# Reading a nanobody interface through its mutants

The target is a putative nucleotidyltransferase from Cyanophyceae, possibly a single domain of it.

Target sequence: MSSLILSRQLQQTLKQLKQQLQNTYQDQLVNLILFGSQARGDAEPDSDVDILVILAKDVNPVAEIKHNNPLISGLSLETDQLINCIYLSEKDWHHLKTPLLQNIRKEGIFV

Starting nanobody, numbered sequentially along the chain: QVQLVESGGGLVQPGRSLRLSCAASGYSLRYAPVAWYRQAPGKQRELVASILNSVRTEYADSVKGRFTISRDNGKNTVYLQMNSLKPEDTAVYYCNVIIEDYWGQGTQVTVSS

The two are predicted to dock like this:
């Protein structure tokens, strides 16, 4: 069997995360993008699950982190994975060219 | 409602080619991680190919070099190009949206003299 599929645990985590964020943001949720070692396929068993959350609104990252903390902490505990989300507006996703965002565009996996 | 519909299967002779299509409605396949699986009679379903993003396509060893997965965002469709078909490729082929775990109903591919 090749290593071409995300682990089942990770797939289940991503599905749960997407469902919960869709409940929170509804039509404002544009995309979720898995990035970092999990997306590259070089993650260790206890590697973080790094997620870019793209929203159809202006984004204050601190406010979004605080708003979602109970959801993210709860899911992290349930799945025994450390989930880290960063939040970005759709406008900034299309315009910003930071090294992080360029890597996500190259290597990210849309959820 | 999300629906995945596979098509393009059929009966072909060994060495020939087929192109399978997986068309989605109610869900955008743009950038979505998609896989093709197959299941032969009496066997377990096995992973054939995946397209995880614009640069990451992967294949089972048994089909590498013969099959190609691709995506047409304009038609909201993922394809599996199957060249140099062998009798061992005979199976029902399914497309799967990996994260949401949506499945189509499958399309039969039969490779026989």
């Amino acid at each position: 069997m090749s290593s071409l599929i995300l682990s089942r645990q990770l797939q289940q985590t991503l599905k749960q995360l997407k469902q919960q964020l869709q409940n929170t943001y509804q039509d404002q949720l544009v995309n979720l993008i898995l990035f970092g070692s999990q997306a590259r396929g070089d993650a260790e068993p206890d590697s973080d699950v790094d997620i870019l959350v793209i929203l159809a609104k202006d984004v204050n990252p601190v406010a979004e982190i605080k708003h979602n903390n109970p959801l993210i902490s709860g899911l992290s505990l349930e799945t025994d994975q450390l989930i880290n989300c960063i939040y970005l507006s759709e406008k900034d996703w299309h315009h910003l060219k930071t090294p992080l965002l360029q890597n996500i565009r190259k290597e990210g996996i849309f959820v | 409602q999300v629906q995945l519909v596979e098509s393009g299967g059929g009966l072909v002779q060994p060495g020939r080619s087929l192109r399978l299509s997986c068309a989605a409605s109610g869900y955008s396949l743009r950038y979505a991680p998609v896989a093709w699986y197959r299941q032969a009679p009496g066997k377990q379903r096995e992973l054939v190919a995946s397209i995880l993003n614009s640069v990451r396509t992967e294949y089972a060893d048994s089909v590498k070099g013969r099959f190609t997965i691709s995506r047409d965002n304009g038609k909201n469709t993922v394809y599996l190009q199957m060249n140099s078909l062998k009798p061992e490729d005979t199976a029902v082929y399914y497309c799967n949206v990996i994260i949401e775990d949506y499945w189509g109903q499958g399309t039969q591919v039969t490779v026989s003299s």

All structures and binding outcomes here are predictions from computer models, not measurements.

## 1. I98L

What does moving a side-chain branch in CDR3 do?

Prediction: Computed binding goes up sharply. Binder Leu98 keeps target Gln11 and trades Ile5 for Leu6, while binder Ile99 gains a backbone hydrogen bond to Gln11. Branching farther from the backbone may suit this largely hydrophobic spot. The mutant becomes the parent sequence.

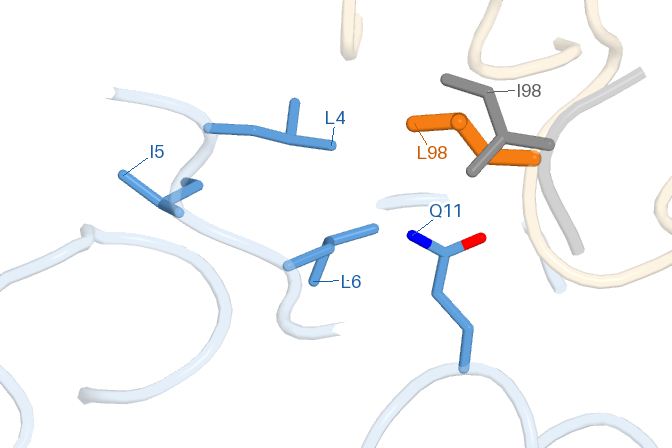
I98L near target Ile5, Leu6 and Gln11, with the old side chain gray, the new one orange and target residues blue. Here and below, any dashes link polar atoms that lie close in one sampled model; the description keeps to bonds found in a majority of the models.

## 2. I99Y

How does an aromatic ring fare next door?

Prediction: The mutant is predicted to bind much worse. Binder Tyr99 retains target Leu6 and Val111 but loses Leu14, Lys15 and the backbone bond to Gln11. The nanobody repositions, suggesting the ring is too bulky to sit against this helix. Ile99 stays.

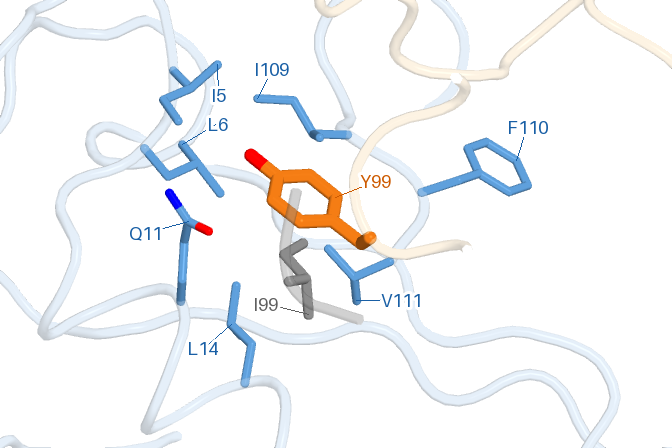
I99Y with target Leu6, Gln11, Leu14 and Val111.

## 3. E100Y

What if CDR3 gives up a negative charge?

Prediction: Computed binding is essentially unchanged. Binder Glu100 forms a salt bridge with target Lys18 and a backbone hydrogen bond to Lys15. Tyrosine instead hydrogen-bonds to Lys18 and touches Val111, apparently an even trade. Glu100 is kept.

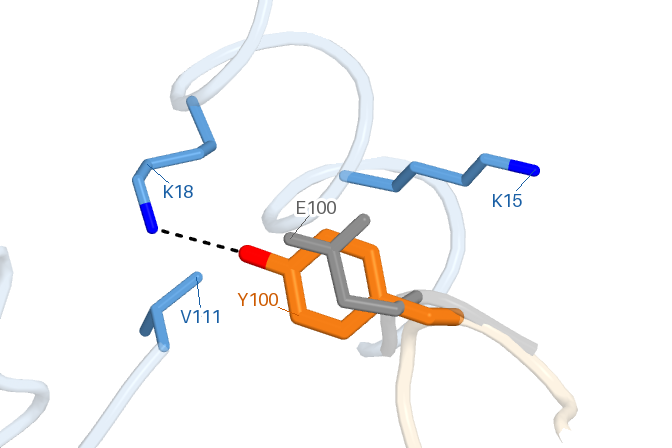
E100Y beside target Lys15, Lys18 and Val111.

## 4. Y31Q

Does it matter whether this CDR1 residue is aromatic?

Prediction: The mutant is predicted to bind about equally well. Binder Gln31 rests against target Phe110 as tyrosine does, so a ring seems optional here. The parent sequence keeps Tyr31.

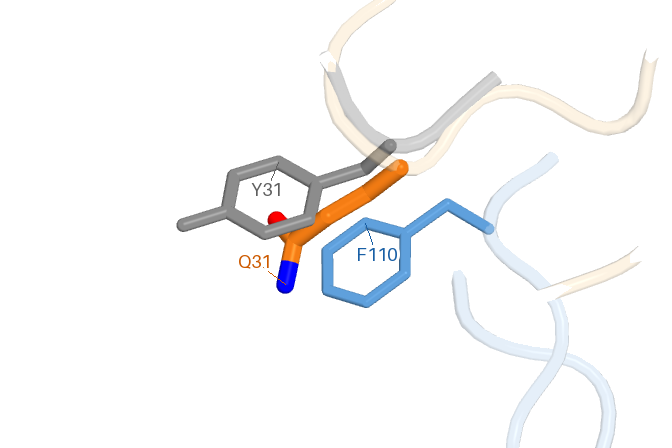
Y31Q next to target Phe110.

## 5. E58S

What happens when a CDR2 acid becomes small and neutral?

Prediction: This is a better predicted binder. Binder Glu58 only grazes target Ser3 and Ile5, whereas serine settles against Leu4. Binder Ser50 regains a hydrogen bond to the Leu4 backbone, and framework Leu47 meets Ile5. The smaller residue may let the target's N-terminal segment approach more closely. E58S joins the parent sequence.

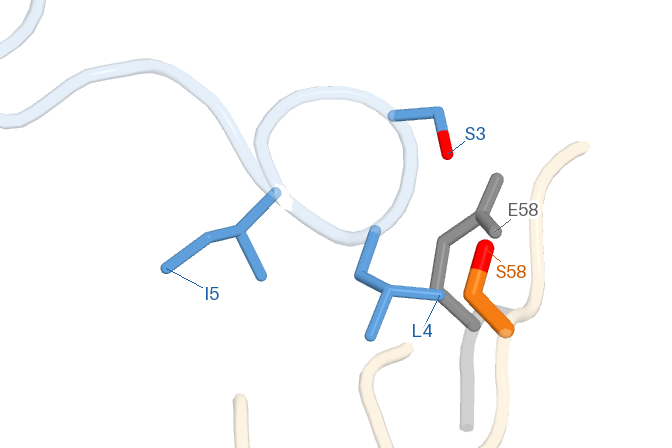
E58S alongside target Ser3, Leu4 and Ile5.

## 6. S58D+I99V+D101N

How does an acid in CDR2 combine with two conservative CDR3 swaps?

Prediction: Computed binding goes down. Binder Asp58 loses target Leu4, the shorter Val99 loses Leu6, and position 101 makes no lasting contact either way. Either loss could matter, but this mutant cannot separate them. None of the swaps is kept.

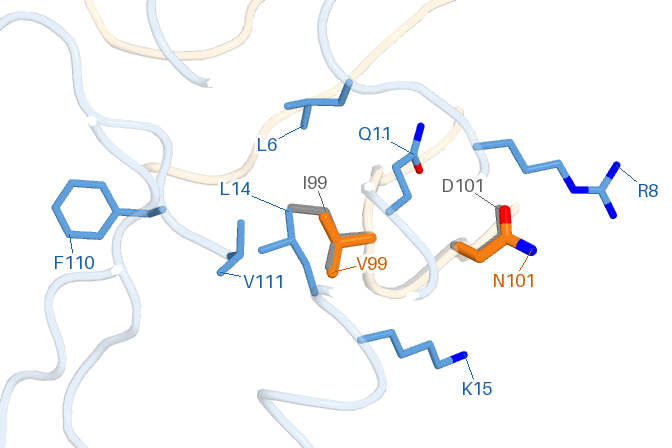
The I99V+D101N swaps, with target Leu6, Gln11, Leu14 and Val111.

## 7. P33A

What follows from replacing the proline in CDR1?

Prediction: The mutant is predicted to bind worse. Binder Pro33 lies against target Ile109, which alanine hardly reaches. The ring probably supplies useful hydrophobic surface in this arrangement, so the parent sequence is unchanged.

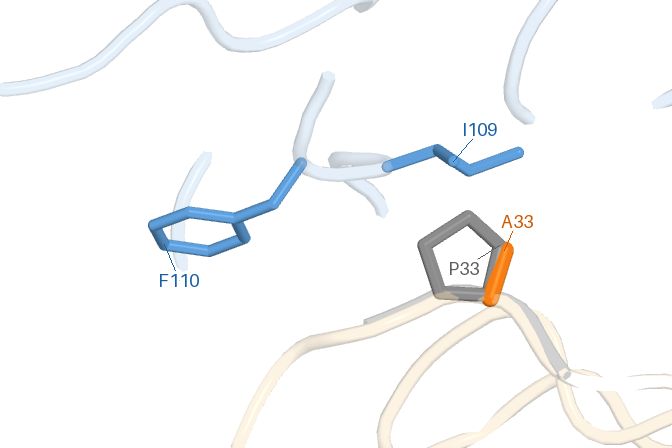
P33A near target Ile109 and Phe110.

## 8. L98G

What if position 98 has no side chain?

Prediction: Computed binding drops steeply. In the current parent sequence, binder Leu98 touches target Ile5 and Gln11. Glycine holds neither, and the nanobody moves, losing the Ser50 bond to target Leu4. Leucine seems to anchor this region and is retained.

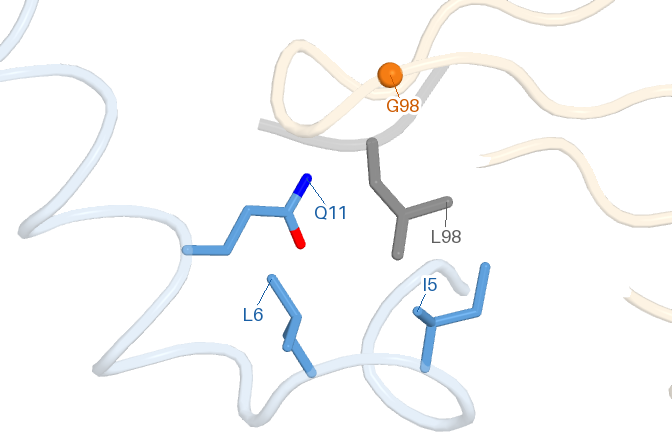
L98G with target Ile5, Leu6 and Gln11.

## 9. P33S

How does a small polar residue compare with proline?

Prediction: It makes a poorer predicted binder. Like alanine, binder Ser33 only brushes target Ile109, and CDR2 also loses contacts with target Gln38, Lys106 and Glu107. A hydroxyl presumably offers isoleucine little. The swap is dropped.

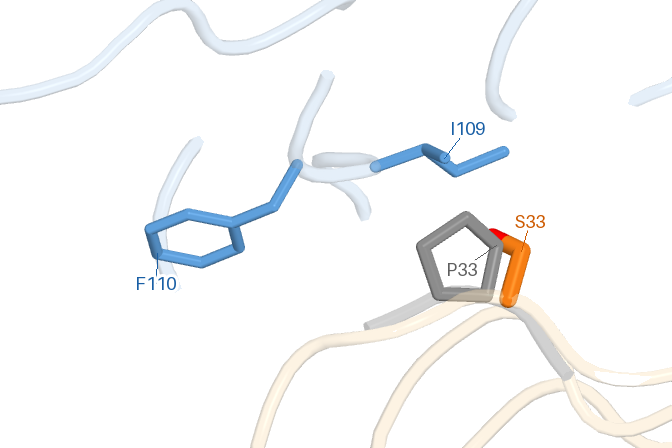
P33S beside target Ile109 and Phe110.

## 10. R56K+I99W+D101H

What comes of lysine in CDR2 together with two rings in CDR3?

Prediction: The mutant is predicted to bind far worse. No reliable bound arrangement emerges, so new contacts cannot be read. Binder Arg56 had hydrogen-bonded to the backbone of target Ser3, Gln38 and Ala39, which lysine may not reproduce. Trp99 may also be too bulky, as tyrosine seemed to be. The cause remains unresolved, and the parent sequence stands.

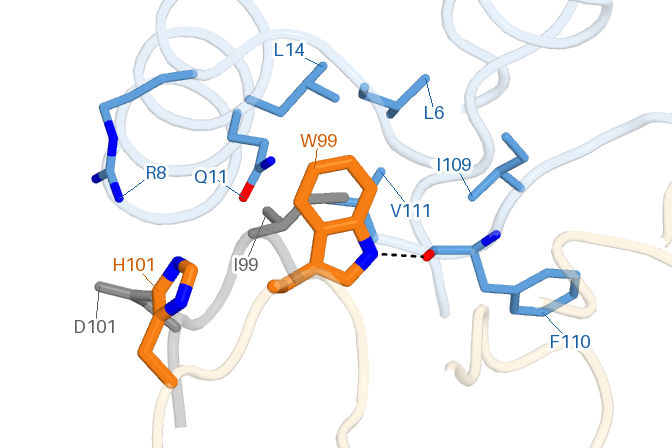
The I99W+D101H swaps, with target Leu6, Gln11, Leu14 and Val111.

## 11. L52F+S54G+V55H

How does the interface respond to a remodelled CDR2 loop?

Prediction: Computed binding falls. Binder Phe52 keeps target Ile109 and adds Ile5. However, Gly54 and His55 lose hold of target Lys106, and binder Ser50 and Asn53 lose hydrogen bonds to the backbone of Leu4 and Glu107. These losses may outweigh the gain. The swaps are discarded.

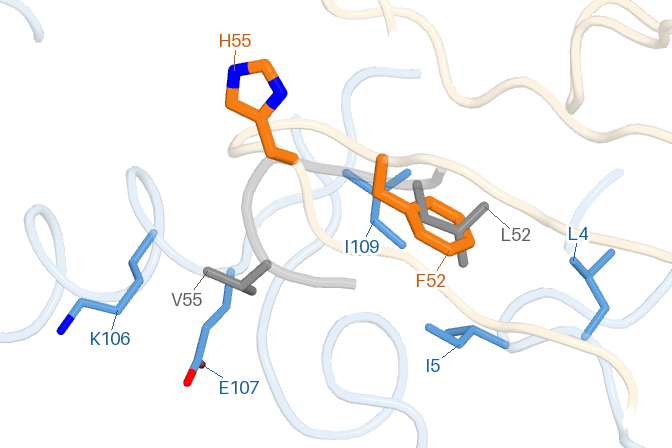
The L52F+V55H swaps, with target Ile5, Lys106, Glu107 and Ile109.

## 12. L52F

What does that phenylalanine do alone?

Prediction: This too is a poorer predicted binder. Binder Phe52 reaches target Ile5 and Leu6 as well as Ile109, but the nanobody is displaced and the same Ser50 and Asn53 bonds vanish. The ring appears to gain contact at its neighbours' expense. Leu52 stays.

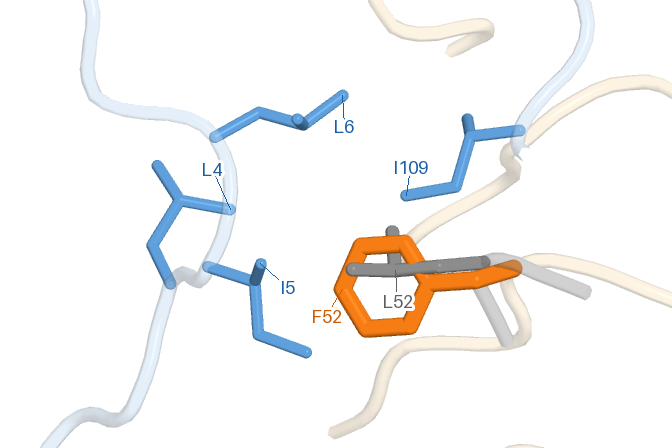
L52F among target Leu4, Ile5, Leu6 and Ile109.

## 13. P33A+V34A+S54F

What about two alanines in CDR1 with a ring in CDR2?

Prediction: Computed binding goes up. The nanobody settles differently, with binder Ala33 and Phe54 both against target Phe110, in place of their earlier contacts with Ile109 and Lys106. Ala34 makes no lasting contact. Binder Tyr31 now also reaches target Val30 and Asn31 in a strand, and binder Tyr27 hydrogen-bonds to Lys18.

P33A alone was unfavourable, so its effect may depend on its companions, and no single swap can take the credit. All three enter the parent sequence.

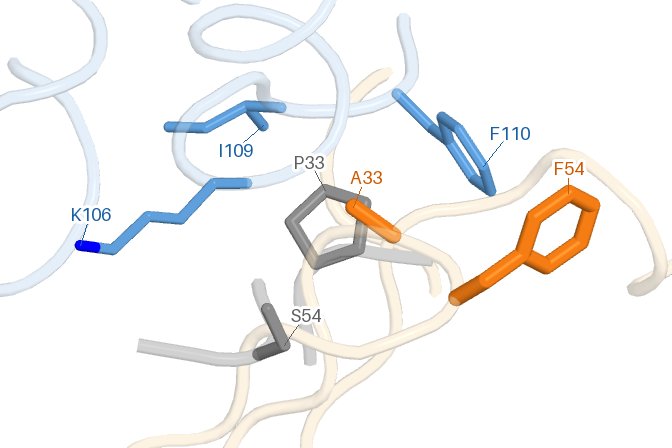
The P33A+S54F swaps, with target Lys106, Ile109 and Phe110.

## 14. L52I

Are leucine and isoleucine interchangeable at this CDR2 position?

Prediction: The mutant is predicted to bind much worse. Binder Leu52 now touches target Ile5 and Ile109 and forms a backbone-to-backbone hydrogen bond with Phe110. With isoleucine, the complex cannot be modelled confidently, leaving no contacts to explain why. Branching beside the backbone might disturb that close fit. Leucine is kept.

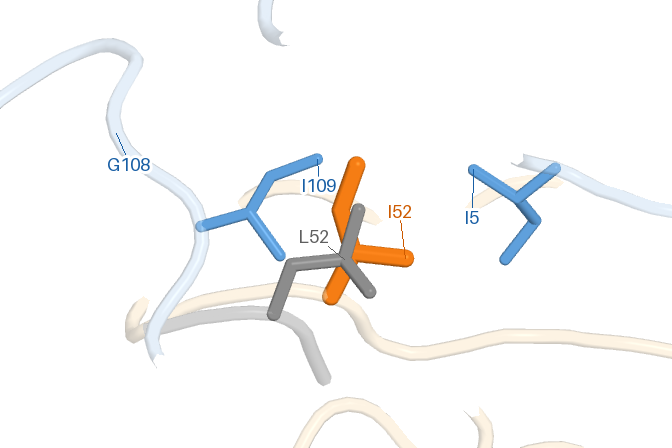
L52I near target Ile5, Gly108 and Ile109.

## 15. L98R

How does a long, charged side chain do at position 98?

Prediction: Computed binding goes down. Binder Arg98 hydrogen-bonds to the backbone of target Leu4 but gives up leucine's contacts with Ile5 and Leu6, and binder Leu52 loses Ile5 too. The polar bond apparently cannot replace the hydrophobic packing, so Leu98 remains.

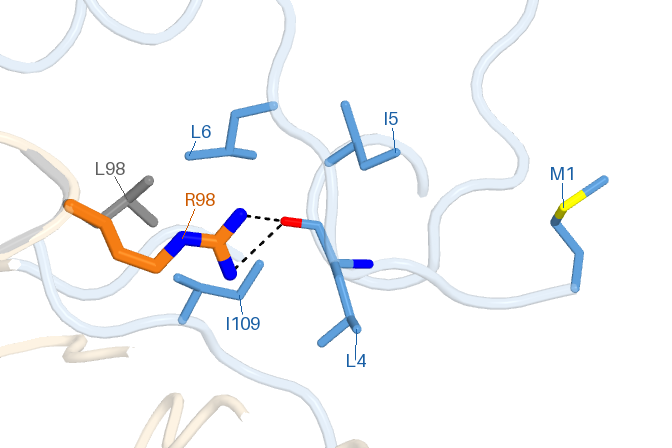
L98R with target Leu4, Ile5 and Leu6.

## 16. Y31F

What does the hydroxyl of binder Tyr31 contribute?

Prediction: Computed binding holds about level. Binder Phe31 touches target Val30, Asn31 and Phe110 just as tyrosine does, suggesting the hydroxyl adds little. The swap is not adopted.

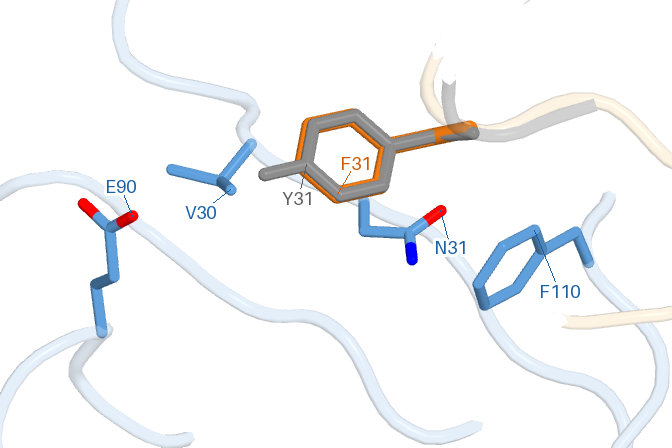
Y31F beside target Val30, Asn31 and Phe110.

## What the predictions favour

The best design is mutant 13, carrying P33A+V34A+S54F+E58S+I98L. It has a confidently modelled interface and is predicted to bind far better than the starting nanobody.

Final sequence: QVQLVESGGGLVQPGRSLRLSCAASGYSLRYAAAAWYRQAPGKQRELVASILNFVRTSYADSVKGRFTISRDNGKNTVYLQMNSLKPEDTAVYYCNVLIEDYWGQGTQVTVSS

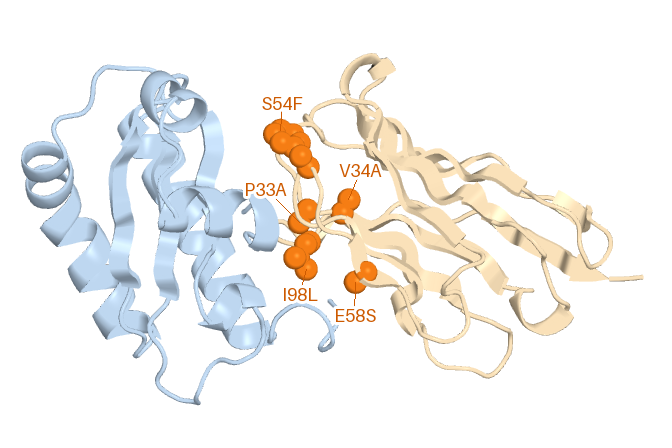
The final complex, with the target pale blue, the binder pale orange and side chains that differ from the start as orange spheres.

The predictions favour well-fitted aliphatic side chains at three binder positions: Leu98 against target Ile5 and Leu6, Leu52 against Ile5 and Ile109, and Ile99 against Leu14, Lys15 and Val111. Shape matters, since leucine is preferred to isoleucine at both 52 and 98.

Target Phe110 is surrounded by binder Tyr31, Ala33, Asn53 and Phe54, with Ala33 and Phe54 supported only as a set with Ala34. Polar binder residues Asn53 and Arg56 hydrogen-bond to the target backbone around Arg105 to Gly108, and Arg56 also reaches Ala39. Small, neutral serine is favoured over glutamate at 58. Positions 31 and 100 look more forgiving, with glutamate or tyrosine at 100 serving target Lys18 about equally.

The models argue against bulky rings at binder positions 52 and 99, glycine or arginine at 98, and replacing Pro33 with a small residue on its own.